The binder covers a mostly helical stretch near the C-terminus of a DUF1016 N-terminal domain-containing protein from Dysosmobacter sp. This surface is rich in leucine, isoleucine and alanine, with charged residues around it.

Target: MKQQNIPCAAAQKGEAMNVKKAADYSVMYRKLTEILARNLSQMDEIYAIGKAVSHRPEKGAAVAAAEFLQTNLPDRTGFSPRNVRRMRDFYKVYENDKLLLRLAMKIGWTLNVVIVEAALARDERK

Starting design, a 65-residue minibinder: VPVDLSDVSDDELDRLYELARRAFERIRERGRSVSRARRLMRSSFPGARPTEGREAFDAVLAADD

In silico complex, binder last:
Amino acid sequence: MKQQNIPCAAAQKGEAMNVKKAADYSVMYRKLTEILARNLSQMDEIYAIGKAVSHRPEKGAAVAAAEFLQTNLPDRTGFSPRNVRRMRDFYKVYENDKLLLRLAMKIGWTLNVVIVEAALARDERK
Amino acid sequence: VPVDLSDVSDDELDRLYELARRAFERIRERGRSVSRARRLMRSSFPGARPTEGREAFDAVLAADD
Repeated sequence: MKQQNIPCAAAQKGEAMNVKKAADYSVMYRKLTEILARNLSQMDEIYAIGKAVSHRPEKGAAVAAAEFLQTNLPDRTGFSPRNVRRMRDFYKVYENDKLLLRLAMKIGWTLNVVIVEAALARDERK
Repeated sequence: VPVDLSDVSDDELDRLYELARRAFERIRERGRSVSRARRLMRSSFPGARPTEGREAFDAVLAADD
């Protein structure tokens, strides 16, 4: 009788399923729905999405938000989990400086991604 | 269309220059190509006033590291 019932196989299956990020995102999804309904400019929408996601500190928040946005805006691109994390980071860089935010709004998303990612990329490098 | 920064203060503008300069320097310190960032940053601030922050920003962008 081989008894390997406690081996790594069960731990691996449990590990693969142990992330259940479902119900905790209801408030975030409602905020995202409101943002989408406002028809904001691109940069205002990015900031608002970043703010909504920033209220959830766990890493699954950006993935959940990205899936939600892609489902609700299938005809748009730019809502990958990485880009949603960039939107959160954009919010964090400018949340305490509305005047600088207005300048950032003028220079567009492409340069802002370069600035924000370079300034905060240490987390992603780990 | 060109970026119009004439309605912002020198202090505000210098904060944006510093943020952009620091981003550029971090890309270079990590050994990554700065060519795209240099082009984007130059095209984003073509008409800005010659502030002290602009001079430092321009110098960093011009350097041949």

All structures and binding outcomes here are computed, and none is measured in a laboratory. Each candidate changes the parent, meaning the best binder so far.

## Position 8

Binder Val8, in the opening loop, rests on target Leu103. What does Val8→Leu do?

Prediction: The modelled interaction gets much stronger, and this becomes the parent. Leu8 reaches both target Leu103 and Lys106, probably thanks to its longer side chain. Elsewhere, binder Arg30 gains contact with target Ala121, while binder Arg15 loses its salt bridge to target Asp97.

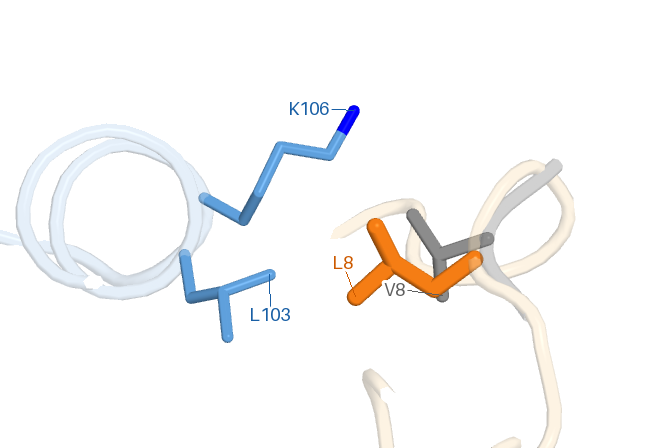
Val8→Leu beside target Leu103 and Lys106, with the old binder overlaid on the new pose (old side chain gray, new orange, target blue). Dashes in these pictures mark polar contacts in a single prediction; the discussion ignores those that don't recur across predictions.

## Positions 4 and 8

Binder Asp4 grazes target Lys106, and Leu8 lies against Leu103 and Lys106. How does Asp4→Ala/Leu8→Ile fare?

Prediction: It scores far below the parent, with no reliable placement. Isoleucine branches near the backbone, like the earlier valine, and may fit poorly, but losing the acid could also matter.

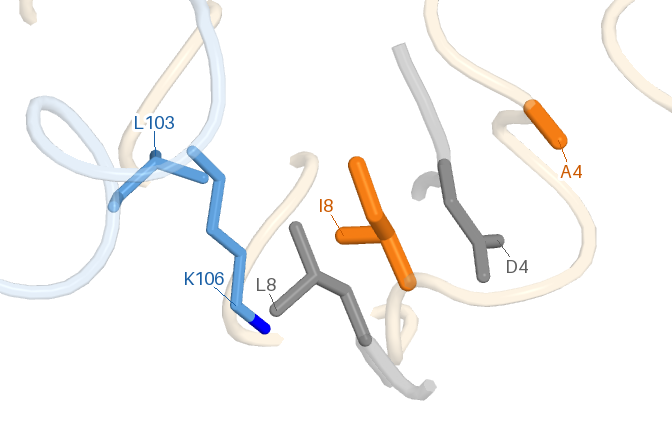
Asp4→Ala/Leu8→Ile with target Leu103 and Lys106.

## Positions 15 and 44

Binder Arg15, in helix 1, contacts target Leu103, while Ser44, in helix 2, just brushes Leu111. What follows from Arg15→Glu/Ser44→Thr?

Prediction: The pair is predicted to improve binding, and both changes are kept. Glu15 still meets target Leu103, and Thr44 packs against Ile107 and Leu111. Threonine's extra methyl plausibly suits this nonpolar patch, though neither change is tried alone.

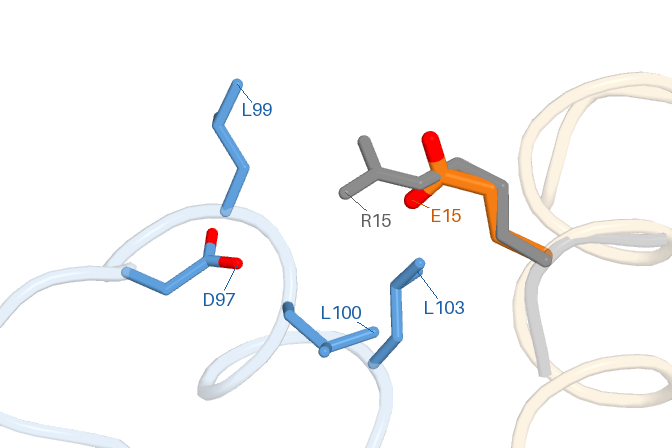
Arg15→Glu near target Asp97, Leu99, Leu100 and Leu103.

## Position 17

Binder Tyr17, in helix 1, has no lasting target contact. What is the effect of Tyr17→Phe?

Prediction: The modelled interaction gets weaker. Phe17 makes no steady contact either, so the interface does not explain the cost of removing the hydroxyl.

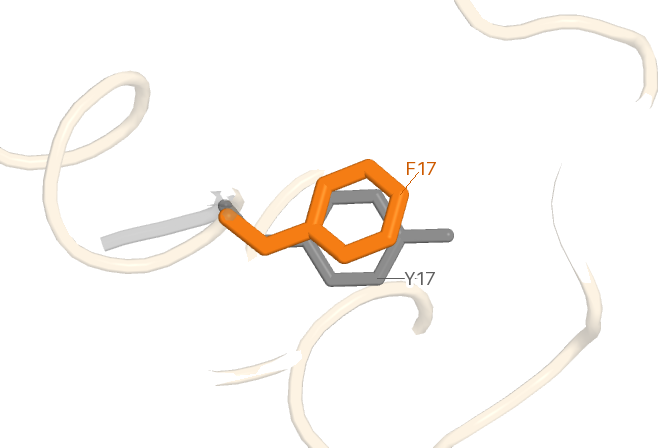
Tyr17→Phe, with no target residue close enough to draw.

## Positions 5 and 45

Binder Leu5, in the opening loop, skims target Lys106, and Phe45, in helix 2, sits against Ile107. How does Leu5→Trp/Phe45→Tyr compare?

Prediction: It scores far below the parent and finds no dependable pose. Tryptophan may be too large, or tyrosine's hydroxyl may be unwelcome beside target Ile107.

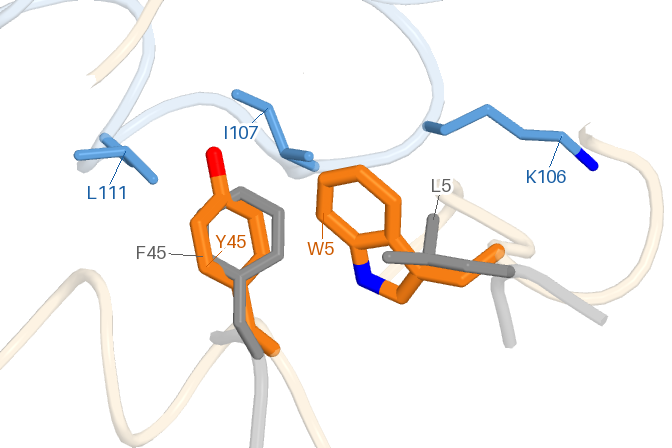
Leu5→Trp/Phe45→Tyr, overlaid on the parent's pose, with target Lys106, Ile107 and Leu111.

## Position 60

Binder Val60, in helix 3, makes no steady contact with the target. What happens with Val60→Ala?

Prediction: The modelled interaction gets much weaker. Ala60 also stays off the interface, yet binder Leu8 loses target Leu103, and binder Arg30 loses its hydrogen bond to the backbone of target Ala118. Valine may support the binder's own fold.

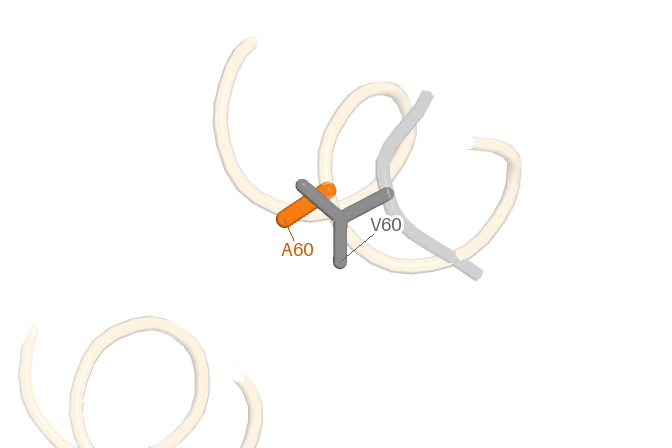
Val60→Ala, with no target residue within drawing range.

## Positions 20 and 30

In binder helix 1, Ala20 lightly touches target Ile115. Arg30 hydrogen-bonds to the target's Ala118 backbone and packs against Ala118 and Ala121. What does Ala20→Lys/Arg30→Lys bring?

Prediction: The pair is expected to impair binding severely, leaving the pose uncertain. Lys20 would put bulk and charge beside a hydrophobic residue, and Lys30 may not reproduce arginine's contacts. Either could be responsible.

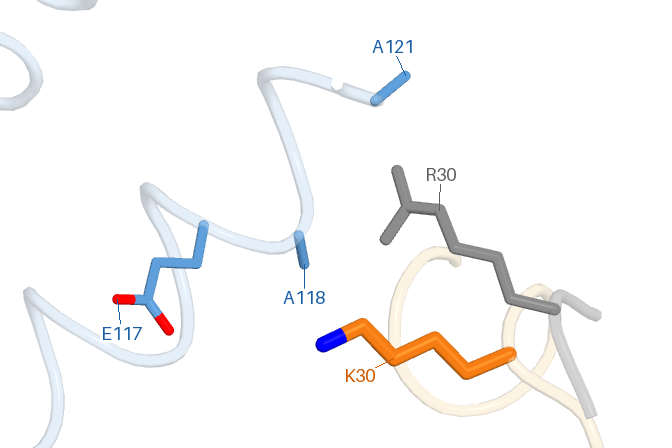
Arg30→Lys, overlaid on the parent's pose, near target Glu117, Ala118 and Ala121.

## Position 30

Binder Arg30 has the same contacts with target Ala118 and Ala121. What about Arg30→His alone?

Prediction: This scores far below the parent, without a trustworthy pose. The short, rigid ring may be unable to replace arginine's contacts in this parent.

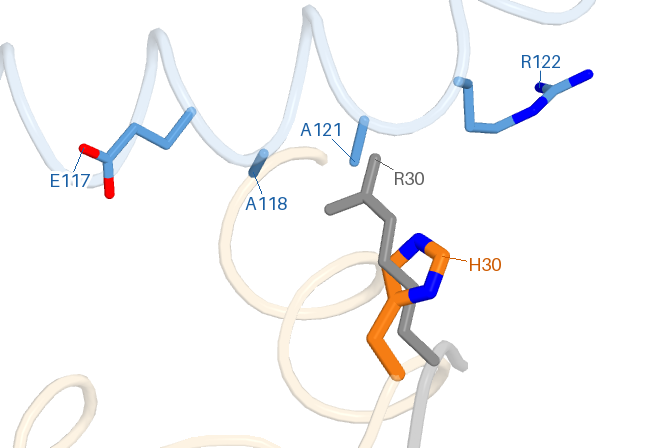
Arg30→His near target Glu117, Ala118, Ala121 and Arg122.

## Position 36

Binder Arg36, in helix 2, only brushes target Thr110 and Val114. Where does Arg36→Ser land?

Prediction: Far below the parent, with no reliable placement. Such light contacts hardly explain the drop, although small, polar serine may provide too little bulk or helix support.

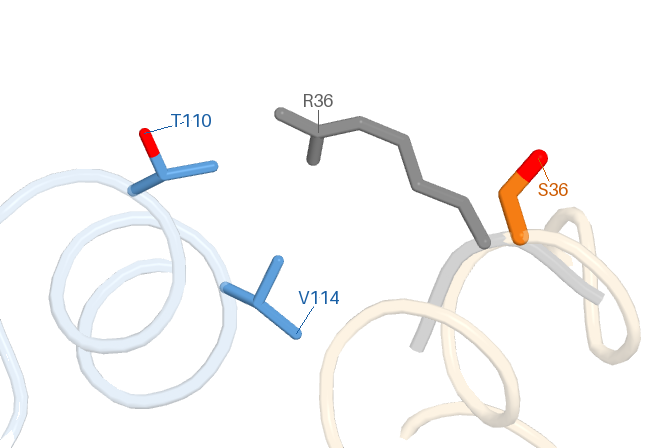
Arg36→Ser, overlaid on the parent's pose, with target Thr110 and Val114.

## Positions 15 and 45

Binder Glu15 lies against target Leu103, and Phe45 against Ile107. How does Glu15→Leu/Phe45→Tyr perform?

Prediction: It is predicted to impair binding greatly, and no convincing pose emerges. Both candidates carrying Tyr45 fare poorly, which casts suspicion on its hydroxyl, but each includes a second change.

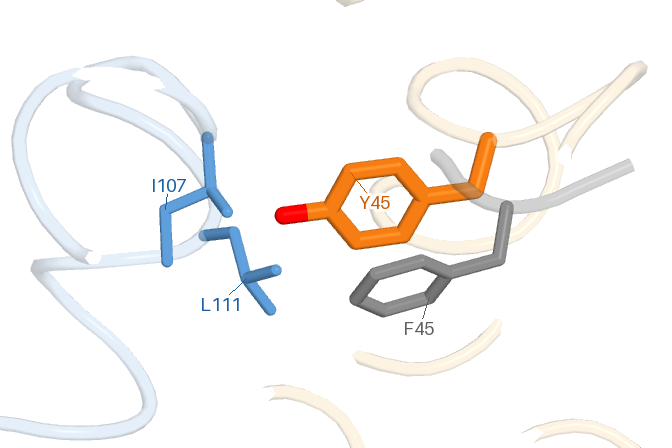
Phe45→Tyr beside target Ile107 and Leu111.

## Position 12

Binder Glu12, in helix 1, forms a salt bridge with target Arg102 and contacts Leu103. What comes of Glu12→Tyr?

Prediction: The candidate scores far below the parent and cannot be placed reliably. Tyrosine removes the charge pairing, and its ring may crowd this site.

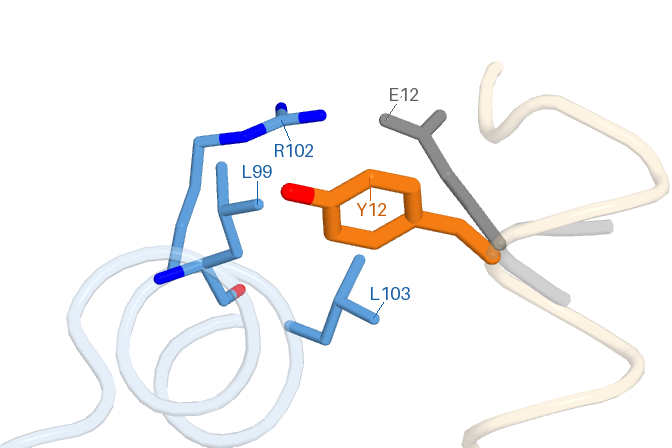
Glu12→Tyr, overlaid on the parent's pose, with target Leu99, Arg102 and Leu103.

## Position 46

Binder Pro46, in the loop after helix 2, has no lasting target contact. What does Pro46→Ala do?

Prediction: The modelled interaction gets stronger, making this the new parent. Ala46 gains no steady contact, and binder Arg30 even loses its hydrogen bond to target Ala118. The contacts leave the gain unexplained; perhaps a freer backbone helps neighboring Thr44 and Phe45 settle.

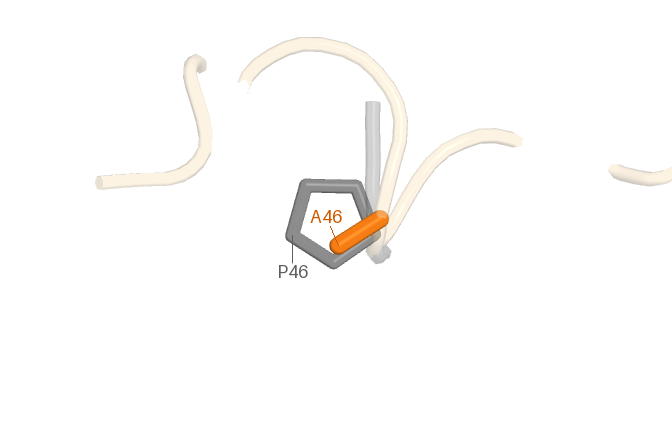
Pro46→Ala, with no target residue near enough to show.

## Position 27

Binder Ile27, in helix 1, packs against target Ala118. How does Ile27→Ala compare?

Prediction: It scores below the parent. Ala27 hardly reaches target Ala118, and binder Val3 loses contact with target Ile107. The small target alanine probably needs a larger partner to fill the space.

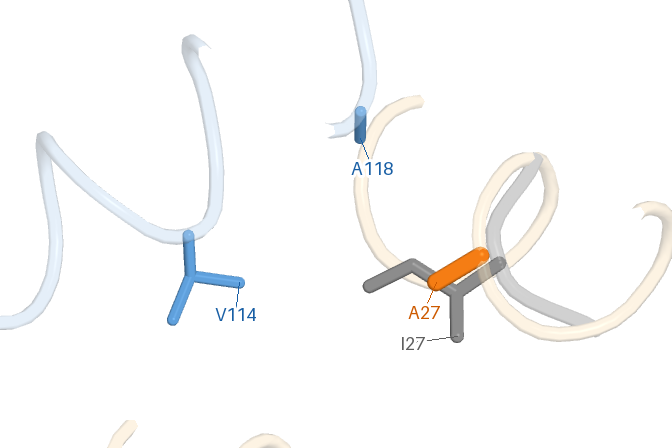
Ile27→Ala near target Val114 and Ala118.

## Positions 30 and 36

Binder Arg30 now rests on target Ala121, near the like charge of target Arg125. Binder Arg36 grazes target Thr110 and Val114. What results from Arg30→Glu/Arg36→Leu?

Prediction: It scores about level with the parent and is not kept. Glu30 forms a salt bridge with target Arg125, while Leu36 only skims Val114. The changes may offset each other, but neither arginine appears indispensable in this parent.

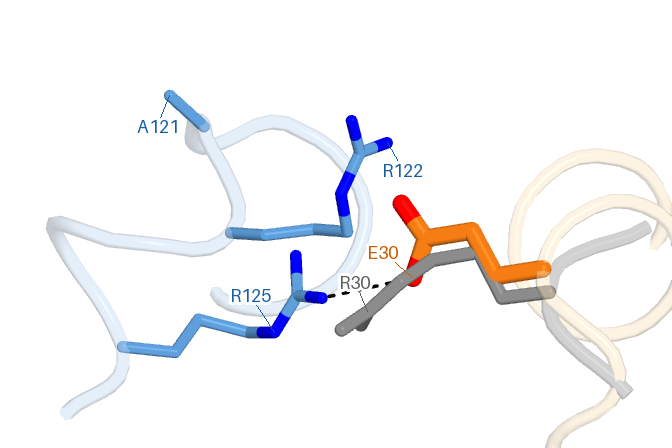
Arg30→Glu with target Ala121, Arg122 and Arg125.

## Position 5

Binder Leu5 now lies against target Lys106. What is the effect of Leu5→Phe?

Prediction: Modelled binding is essentially unchanged, so the parent stays. Phe5 contacts target Ile107 while binder Val3 loses it, and binder Asp4 gains a backbone hydrogen bond to target Lys106. The loop seems to trade one set of contacts for another.

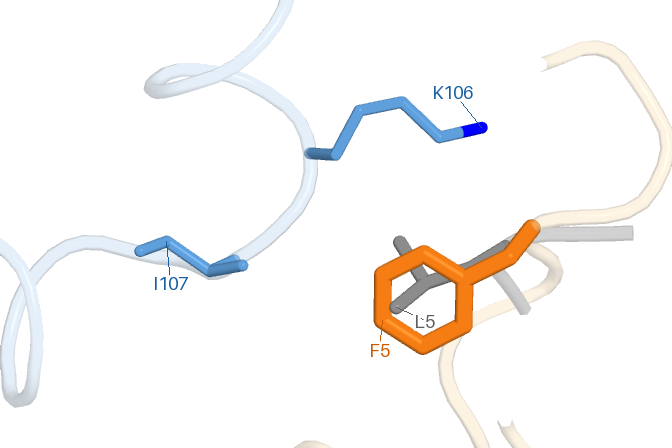
Leu5→Phe beside target Lys106 and Ile107.

## Position 23

Binder Ala23, in helix 1, sits against target Ile115. What happens with Ala23→Tyr?

Prediction: The modelled interaction gets much weaker. Tyr23 touches target Ile115, Ala118 and Ala119, but binder Leu19 loses Ile115. The ring probably props apart helices that alanine lets pack closely.

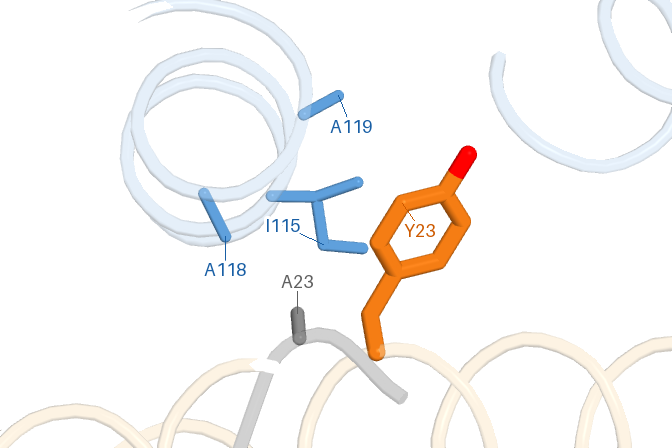
Ala23→Tyr with target Ile115, Ala118 and Ala119.

## What the target favors

The best design carries Val8→Leu/Arg15→Glu/Ser44→Thr/Pro46→Ala and scores far above the start, with a confidently predicted interface.

Final design: VPVDLSDLSDDELDELYELARRAFERIRERGRSVSRARRLMRSTFAGARPTEGREAFDAVLAADD

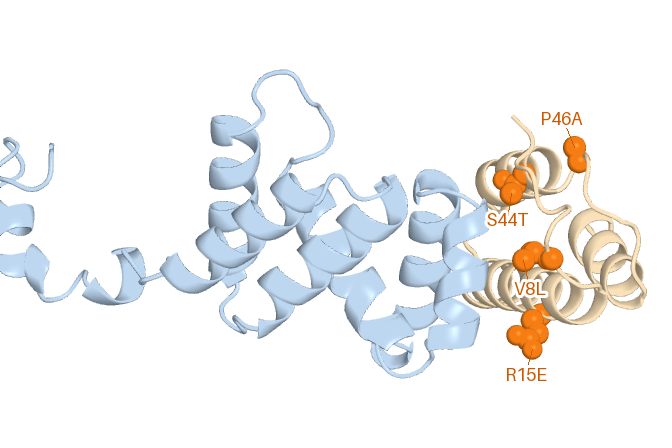
The final complex, target pale blue and binder pale orange, with side chains that differ from the start as orange spheres.

The predictions favor close, nonpolar packing. Binder Leu8 and Leu16 cover target Leu103, while Leu16, Thr44 and Phe45 meet target Ile107, and Met41 and Thr44 meet target Leu111. Binder Leu19 and a small residue at 23 suit target Ile115, and a larger hydrophobe at 27 suits target Ala118.

At the edges, binder Asp7 pairs with target Lys106, and glutamate is preferred to tyrosine at binder position 12. Away from the interface, the predictions favor binder Tyr17, Ala46 and Val60.

They argue against a large ring at binder position 23, histidine at 30, serine at 36 and, less certainly, tyrosine at 45. Extra contacts or a new salt bridge do not by themselves ensure stronger predicted binding.